Scientist: The surface our minibinder covers on UBC9, the SUMO-conjugating enzyme, takes in a helix rich in arginine and lysine, the loop after it, and nonpolar side chains on the neighboring strands.

The target sequence is MSGIALSRLAQERKAWRKDHPFGFVAVPTKNPDGTMNLMNWECAIPGKKGTPWEGGLFKLRMLFKDDYPSSPPKCKFEPPLFHPNVYPSGTVCLSILEEDKDWRPAITIKQILLGIQELLNEPNIQDPAQAEAYTIYCRGQSQASASCPALCSVSLGACVDGRR

The starting binder, 82 residues long, is GRLRELLEVARQPVDDEELIRRAFEEVEKLSDEELRKIGMYAYLIAYHYSESLDADEEEKREILKYGRRVIKRLIEKLEKIL

Predicted starting complex, target first:
Amino acid sequence: MSGIALSRLAQERKAWRKDHPFGFVAVPTKNPDGTMNLMNWECAIPGKKGTPWEGGLFKLRMLFKDDYPSSPPKCKFEPPLFHPNVYPSGTVCLSILEEDKDWRPAITIKQILLGIQELLNEPNIQDPAQAEAYTIYCRGQSQASASCPALCSVSLGACVDGRR
Amino acid sequence: GRLRELLEVARQPVDDEELIRRAFEEVEKLSDEELRKIGMYAYLIAYHYSESLDADEEEKREILKYGRRVIKRLIEKLEKIL
């Protein structure tokens, strides 16, 4: 278990609690024994104002490896989000989350979550992760479209109150 | 219904800590249909309340400021749907 990863994640948790974008949620999970698990975070991303996603809250999990921050976290929508750049498993496809592309150790959890929010509104059609969502998005681009509400509806259905 | 009770609680002239606590208690009483009407705000109230219980004094102050902002937005939402 890397002391560097845990120290960096503890620092990021403290910074997040002091200053984070309004509407975003990020909190470490708990282990079965009740202790904090800094390597597994439950997060939520609000839909951006002025977009069809406004009012939605999209839940995802961040999974960190022992060599963090040398490697990015795996970010996974739970439940899987129907989106061109989200794999059927729920895993987010984004270049800053790829060690051999644009990941940098200085990238923070806040920057990751903001980047994912931007991806929801502006899919990268050059690198599709899910064919069906990609096809619907491309059709809706030309038609200004109805598919966007359907994607939001699925995510809102997963909006939770799991603490109940 | 209970959304009117939540609105009345959200408007109370109490400190931030007491406000988020009371709001959370009212959110816990809501039906599934009522929760869907305020969706994200119910989640955010629960999040900030829970975080405030496990925070040092500096962190708690900031968390409760976020809670106050959530409640302000909730009031605006409720005024539109009620």

How do they meet?

Colleague: Binder helix 4 lays Met40, Tyr43, Leu44 and Tyr47 over the strand region. The binder's Glu51, Asp54, Asp56, Glu58 and Glu59 face the basic helix, while its Tyr66, Arg69, Val70 and Arg73 cover the loop. None of these binders has been made or assayed, so every structure and outcome is a prediction.

Scientist: What does E51D do in helix 4?

Colleague: It ranks lower than the start, which remains the current lead. Binder Glu51 makes a salt bridge and a backbone hydrogen bond with target Arg17, and aspartate keeps only the bridge. The binder also shifts, perhaps to bring the shorter acid within reach.

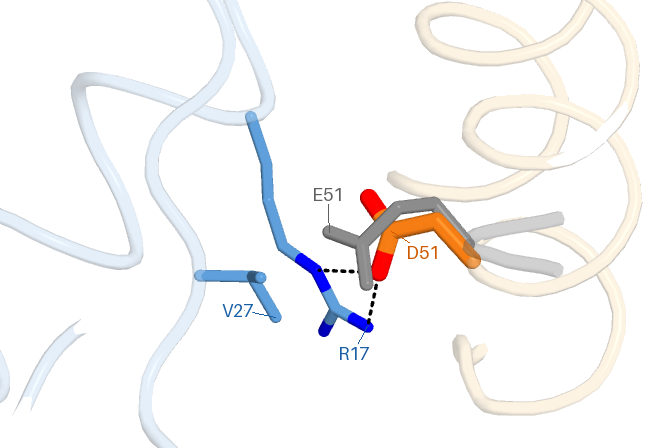
E51D is shown near target Arg17 and Val27, with the old side chain gray, the new one orange and target residues blue. Dashes in these pictures mark polar contacts in a single prediction; the discussion ignores those that don't recur across predictions.

Scientist: And R69L, in helix 5?

Colleague: The ranking is about level, so the swap isn't kept. Arginine and leucine both rest against target Phe22, which suggests that this contact relies on hydrocarbon more than charge.

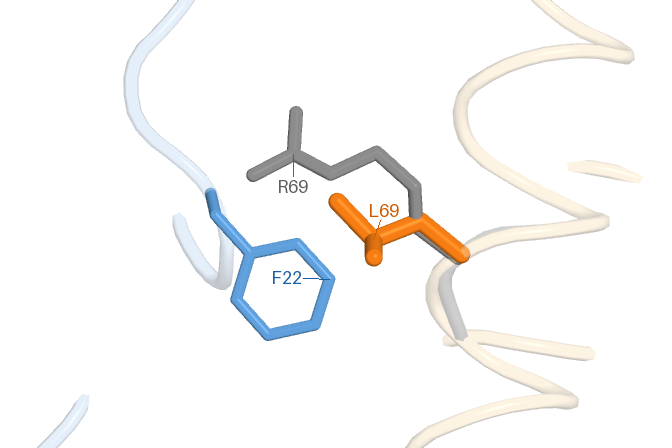
R69L is shown with target Phe22.

Scientist: What about E51D/V70L?

Colleague: That mutant ranks far lower and is dropped. In the current lead, Glu51 pairs with target Arg17 and Val70 lies against target Phe22, but the mutant can't be placed reliably. Leucine may add crowding to the cost of the shorter acid, though V70L isn't seen alone.

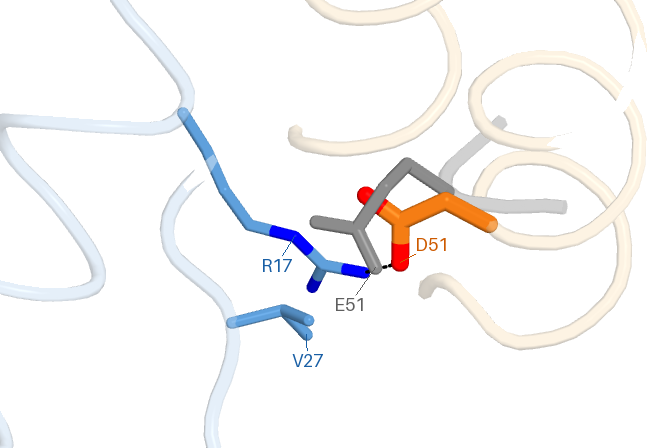
The E51D swap of this pair appears with target Arg17 and Val27.

Scientist: How does E62A/K72R fare?

Colleague: It ranks higher and becomes the current lead. Both swaps are in helix 5, and the binder repositions. Ala62 touches target Lys18 as glutamate did, while neither lysine nor arginine at 72 holds a lasting target contact. The contacts don't explain the gain, and neither swap can take sole credit.

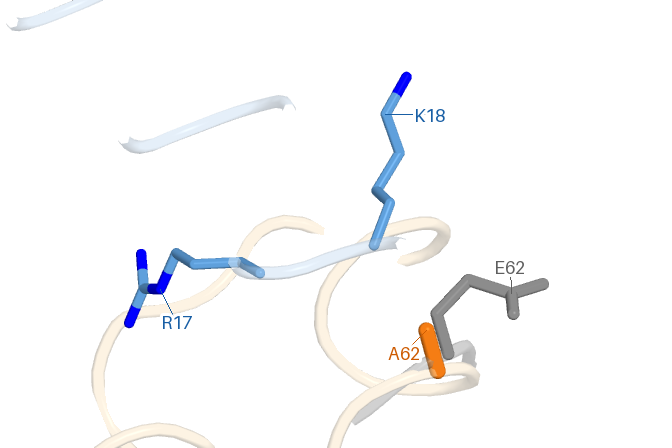
E62A is shown with target Arg17 and Lys18.

Scientist: What happens with E59V, in the same helix?

Colleague: It ranks far lower than the current lead. Binder Glu59 forms salt bridges with target Lys14 and Arg17, and with valine no dependable arrangement emerges. A short, nonpolar side chain can't pair with those charges, which probably accounts for the fall.

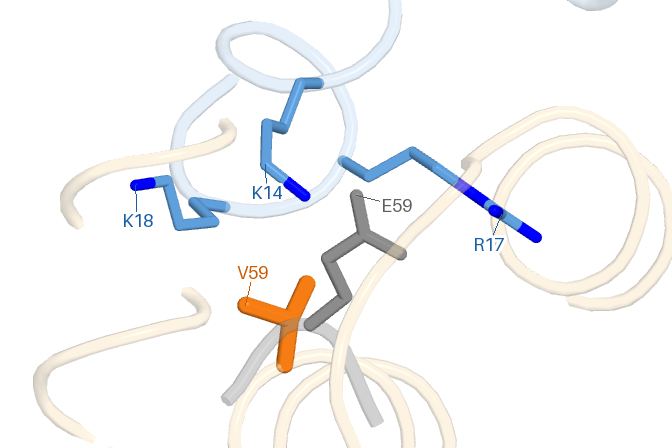
E59V is overlaid on the earlier design's pose, with target Lys14, Arg17 and Lys18.

Scientist: And S50M, in helix 4?

Colleague: Far lower, so serine stays. Neither residue keeps in steady contact with the target. Binder Tyr66 even gains a hydrogen bond to target Asp19, so the contacts leave this loss unexplained.

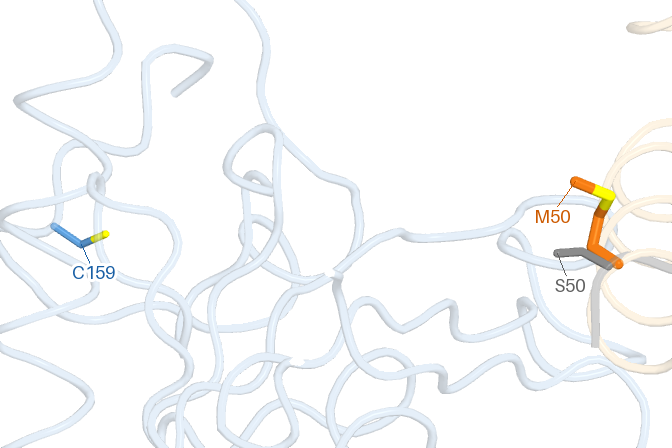
S50M is shown with target Cys159.

Scientist: What does E59D give?

Colleague: A far lower ranking. The mutant has no trustworthy placement to compare with Glu59's bridges to target Lys14 and Arg17. Aspartate keeps the charge but is one methylene shorter, so reach seems to matter too.

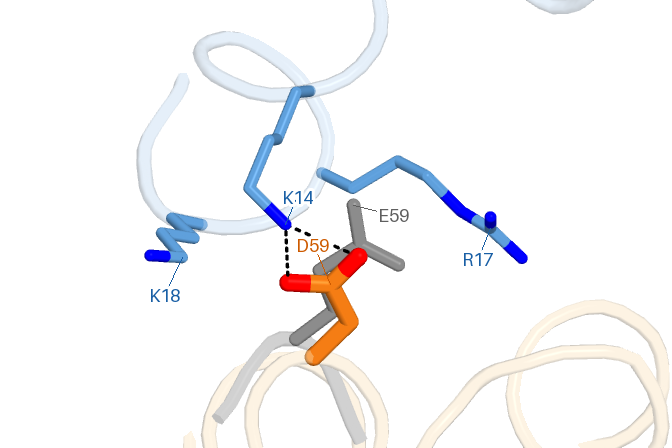
E59D appears with target Lys14, Arg17 and Lys18.

Scientist: How about F24V, in the binder's helix 2?

Colleague: It ranks lower and is set aside. Binder Phe24 grazes target Val160, and valine loses that touch. The binder moves, and its Tyr66 gains a hydrogen bond to target Asp19. With so light a contact, the ring may matter more for supporting the binder's own fold.

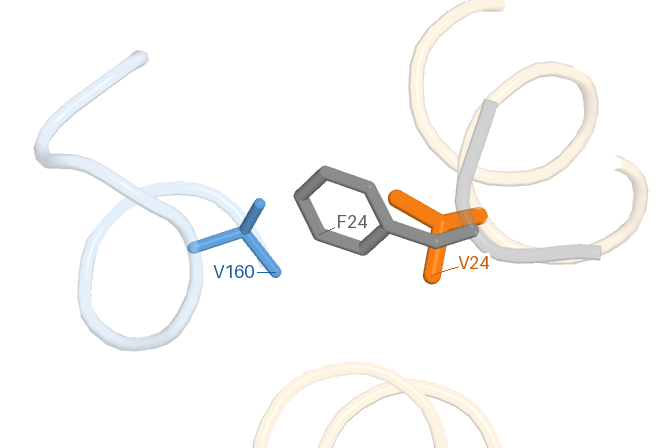
F24V is shown with target Val160.

Scientist: And E59Q?

Colleague: This mutant ranks far lower. Where Glu59 bridges to target Lys14 and Arg17, glutamine leaves the binder's position uncertain. It has about the same length but is neutral, which points to a need for the charge.

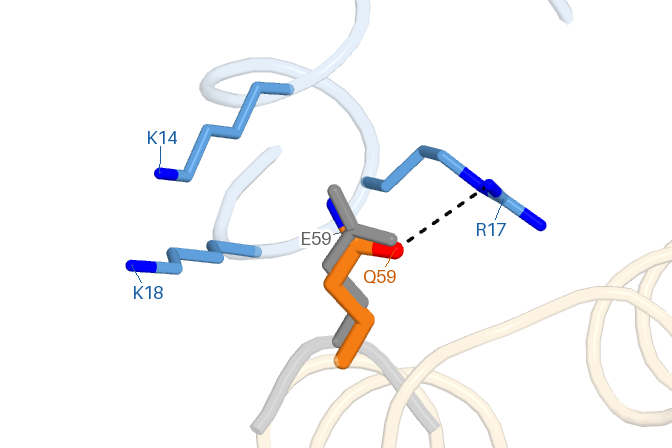
E59Q is drawn with target Lys14, Arg17 and Lys18.

Scientist: What comes of A62W?

Colleague: It ranks higher and takes over as the current lead. Alanine reaches only target Lys18, whereas tryptophan lies against Lys14, Arg17 and Lys18. A broad aromatic ring suits their long hydrocarbon stems and positive tips. The binder shifts, its Glu51 loses the backbone hydrogen bond to target Arg17, and its Glu58 loses both packing and a salt bridge with target Lys18. The new coverage apparently outweighs those losses.

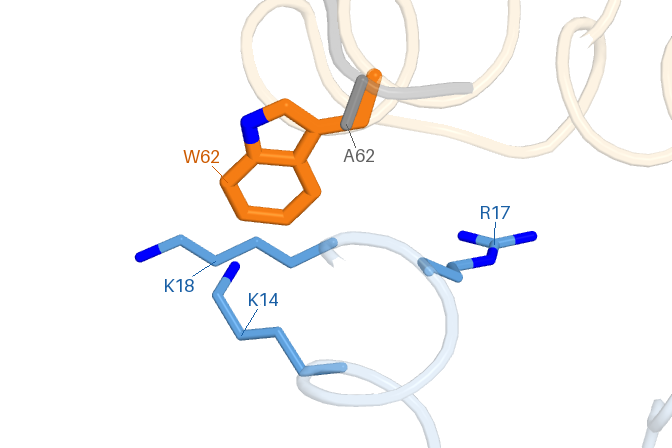
A62W is shown with target Lys14, Arg17 and Lys18.

Scientist: Where does H48L, in helix 4, land?

Colleague: Far lower, so histidine stays. Binder His48 brushes target His20, while leucine has no stable contact and the interface rearranges. Binder Tyr47 gives up target Val27 and its hydrogen bond to the Ala26 backbone, instead touching and hydrogen bonding to His20. Target Arg13 trades its salt bridge with binder Asp54 for one with Glu51. His48 may therefore help keep its neighbors aligned.

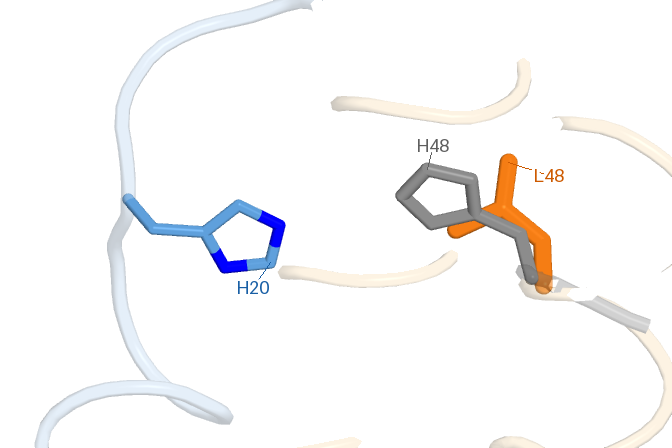
H48L appears with target His20.

Scientist: What about E51F/W62L?

Colleague: The pair ranks far lower, with no reliable docking. It removes both the acid that pairs with target Arg17 and the ring covering target Lys14, Arg17 and Lys18. Either loss could hurt, and this mutant can't separate them.

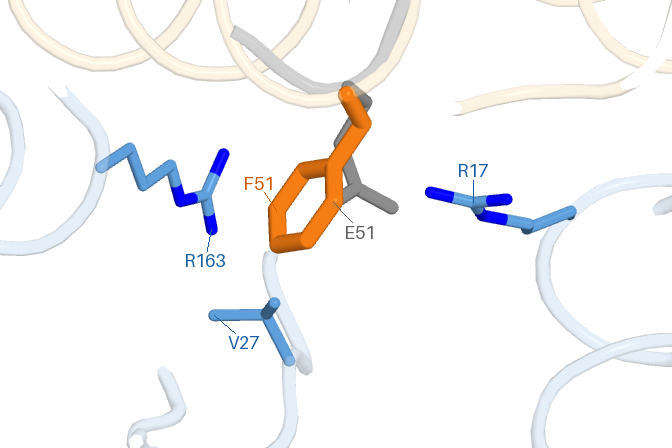
E51F is overlaid on the earlier design's pose, with target Arg17, Val27 and Arg163.

Scientist: And Y49S, in helix 4?

Colleague: It also ranks far lower. Binder Tyr49 has no persistent target contact, yet with serine the complex becomes uncertain. The contacts offer no explanation, though the ring might brace the binder internally.

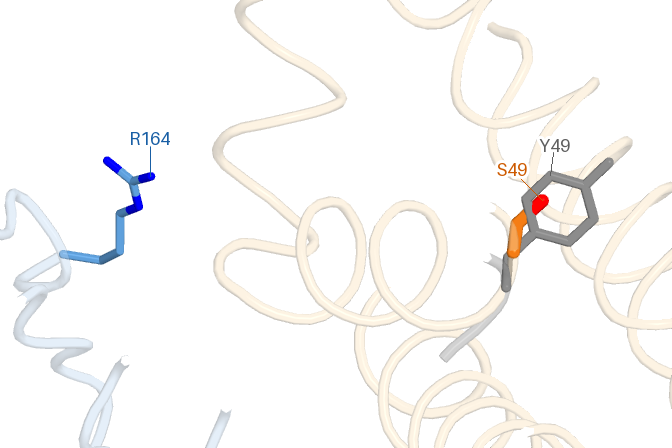
Y49S is shown with target Arg164.

Scientist: How does E59Q do with Trp62 present?

Colleague: It ranks far lower here too. Binder Glu59's salt bridge to target Arg17 becomes a hydrogen bond, and binder Asp56 loses its bridge to target Lys14. A neutral partner for that arginine appears to be a poor substitute.

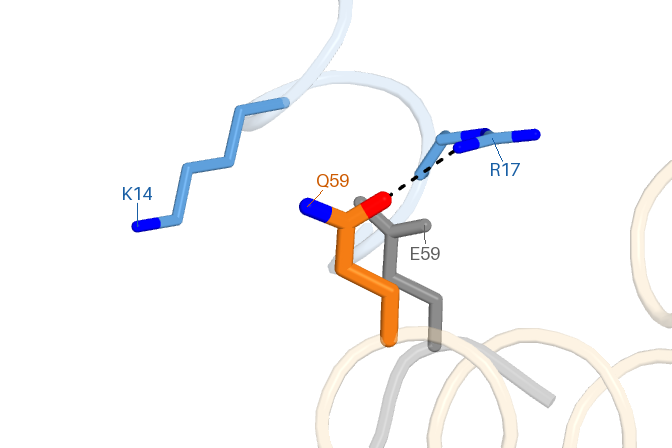
E59Q appears with target Lys14 and Arg17.

Scientist: And E59I?

Colleague: Far lower again, so Glu59 stays. Isoleucine can't form the salt bridge to target Arg17, and the mutant finds no convincing placement. Like valine, it is uncharged and branches near the backbone, which may also disfavor the helix.

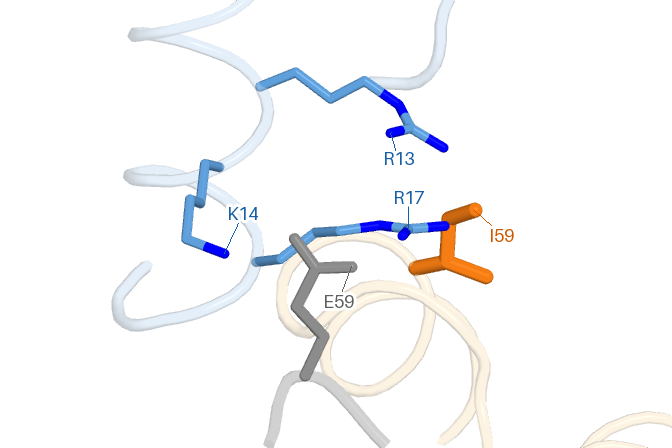
E59I is overlaid on the earlier design's pose, with target Arg13, Lys14 and Arg17.

Scientist: What does S50R do?

Colleague: This mutant ranks higher and becomes the current lead. Arginine, like serine, has no sustained target contact. The binder shifts, its Leu35 in helix 3 meets target Arg163, and its Asp56 loses the bridge to target Lys14. The benefit looks indirect, and length alone can't explain it, given how methionine fares in an earlier lead.

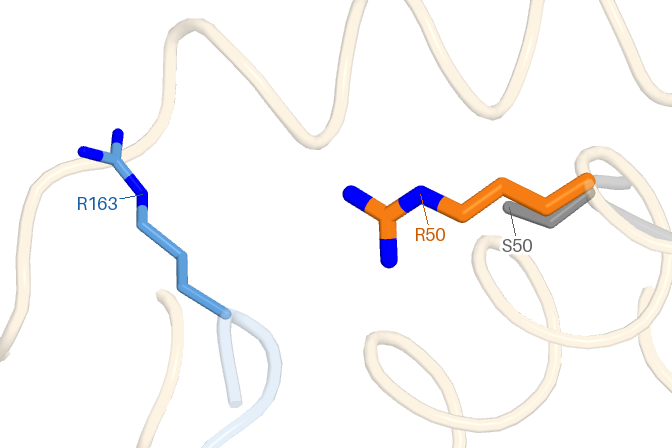
S50R is shown with target Arg163.

Scientist: Which design is best overall?

Colleague: The one carrying S50R/E62W/K72R relative to the start. It ranks far higher than the starting binder, and its interface is predicted with confidence.

Its sequence is GRLRELLEVARQPVDDEELIRRAFEEVEKLSDEELRKIGMYAYLIAYHYRESLDADEEEKRWILKYGRRVIRRLIEKLEKIL

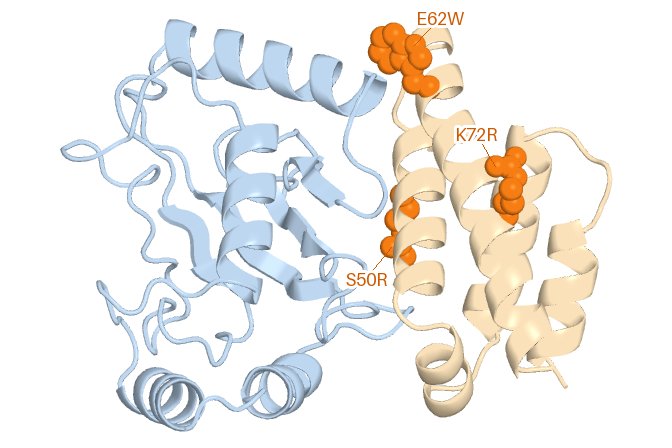
The whole final complex shows the target in pale blue and the binder in pale orange, with side chains that differ from the start as orange spheres.

Scientist: So what does this target want from a binder?

Colleague: Along the target's basic helix, the predictions favor acids with enough reach, plus a broad aromatic ring. Binder position 59 is the clearest case, apparently needing both the length and the charge of glutamate to meet target Arg17. Glutamate also outranks aspartate at 51, and tryptophan outranks alanine at 62, where it covers target Lys14, Arg17 and Lys18.

The modelled interface also rests on binder residues that no swap probes. Asp54 pairs with target Arg13, Tyr66 meets target His20, and Met40, Tyr43, Leu44 and Tyr47 cover the patch around target Val25, Val27 and Leu57. Binder positions 69, 70 and 73 supply hydrocarbon around target Phe22, with leucine about as good as arginine at 69.

The predictions argue against shortening Glu51 or Glu59, neutralizing Glu59, or assuming that a residue with little target contact is free to change. They favor keeping the binder's Phe24, His48 and Tyr49, and at position 50 choosing arginine and avoiding methionine.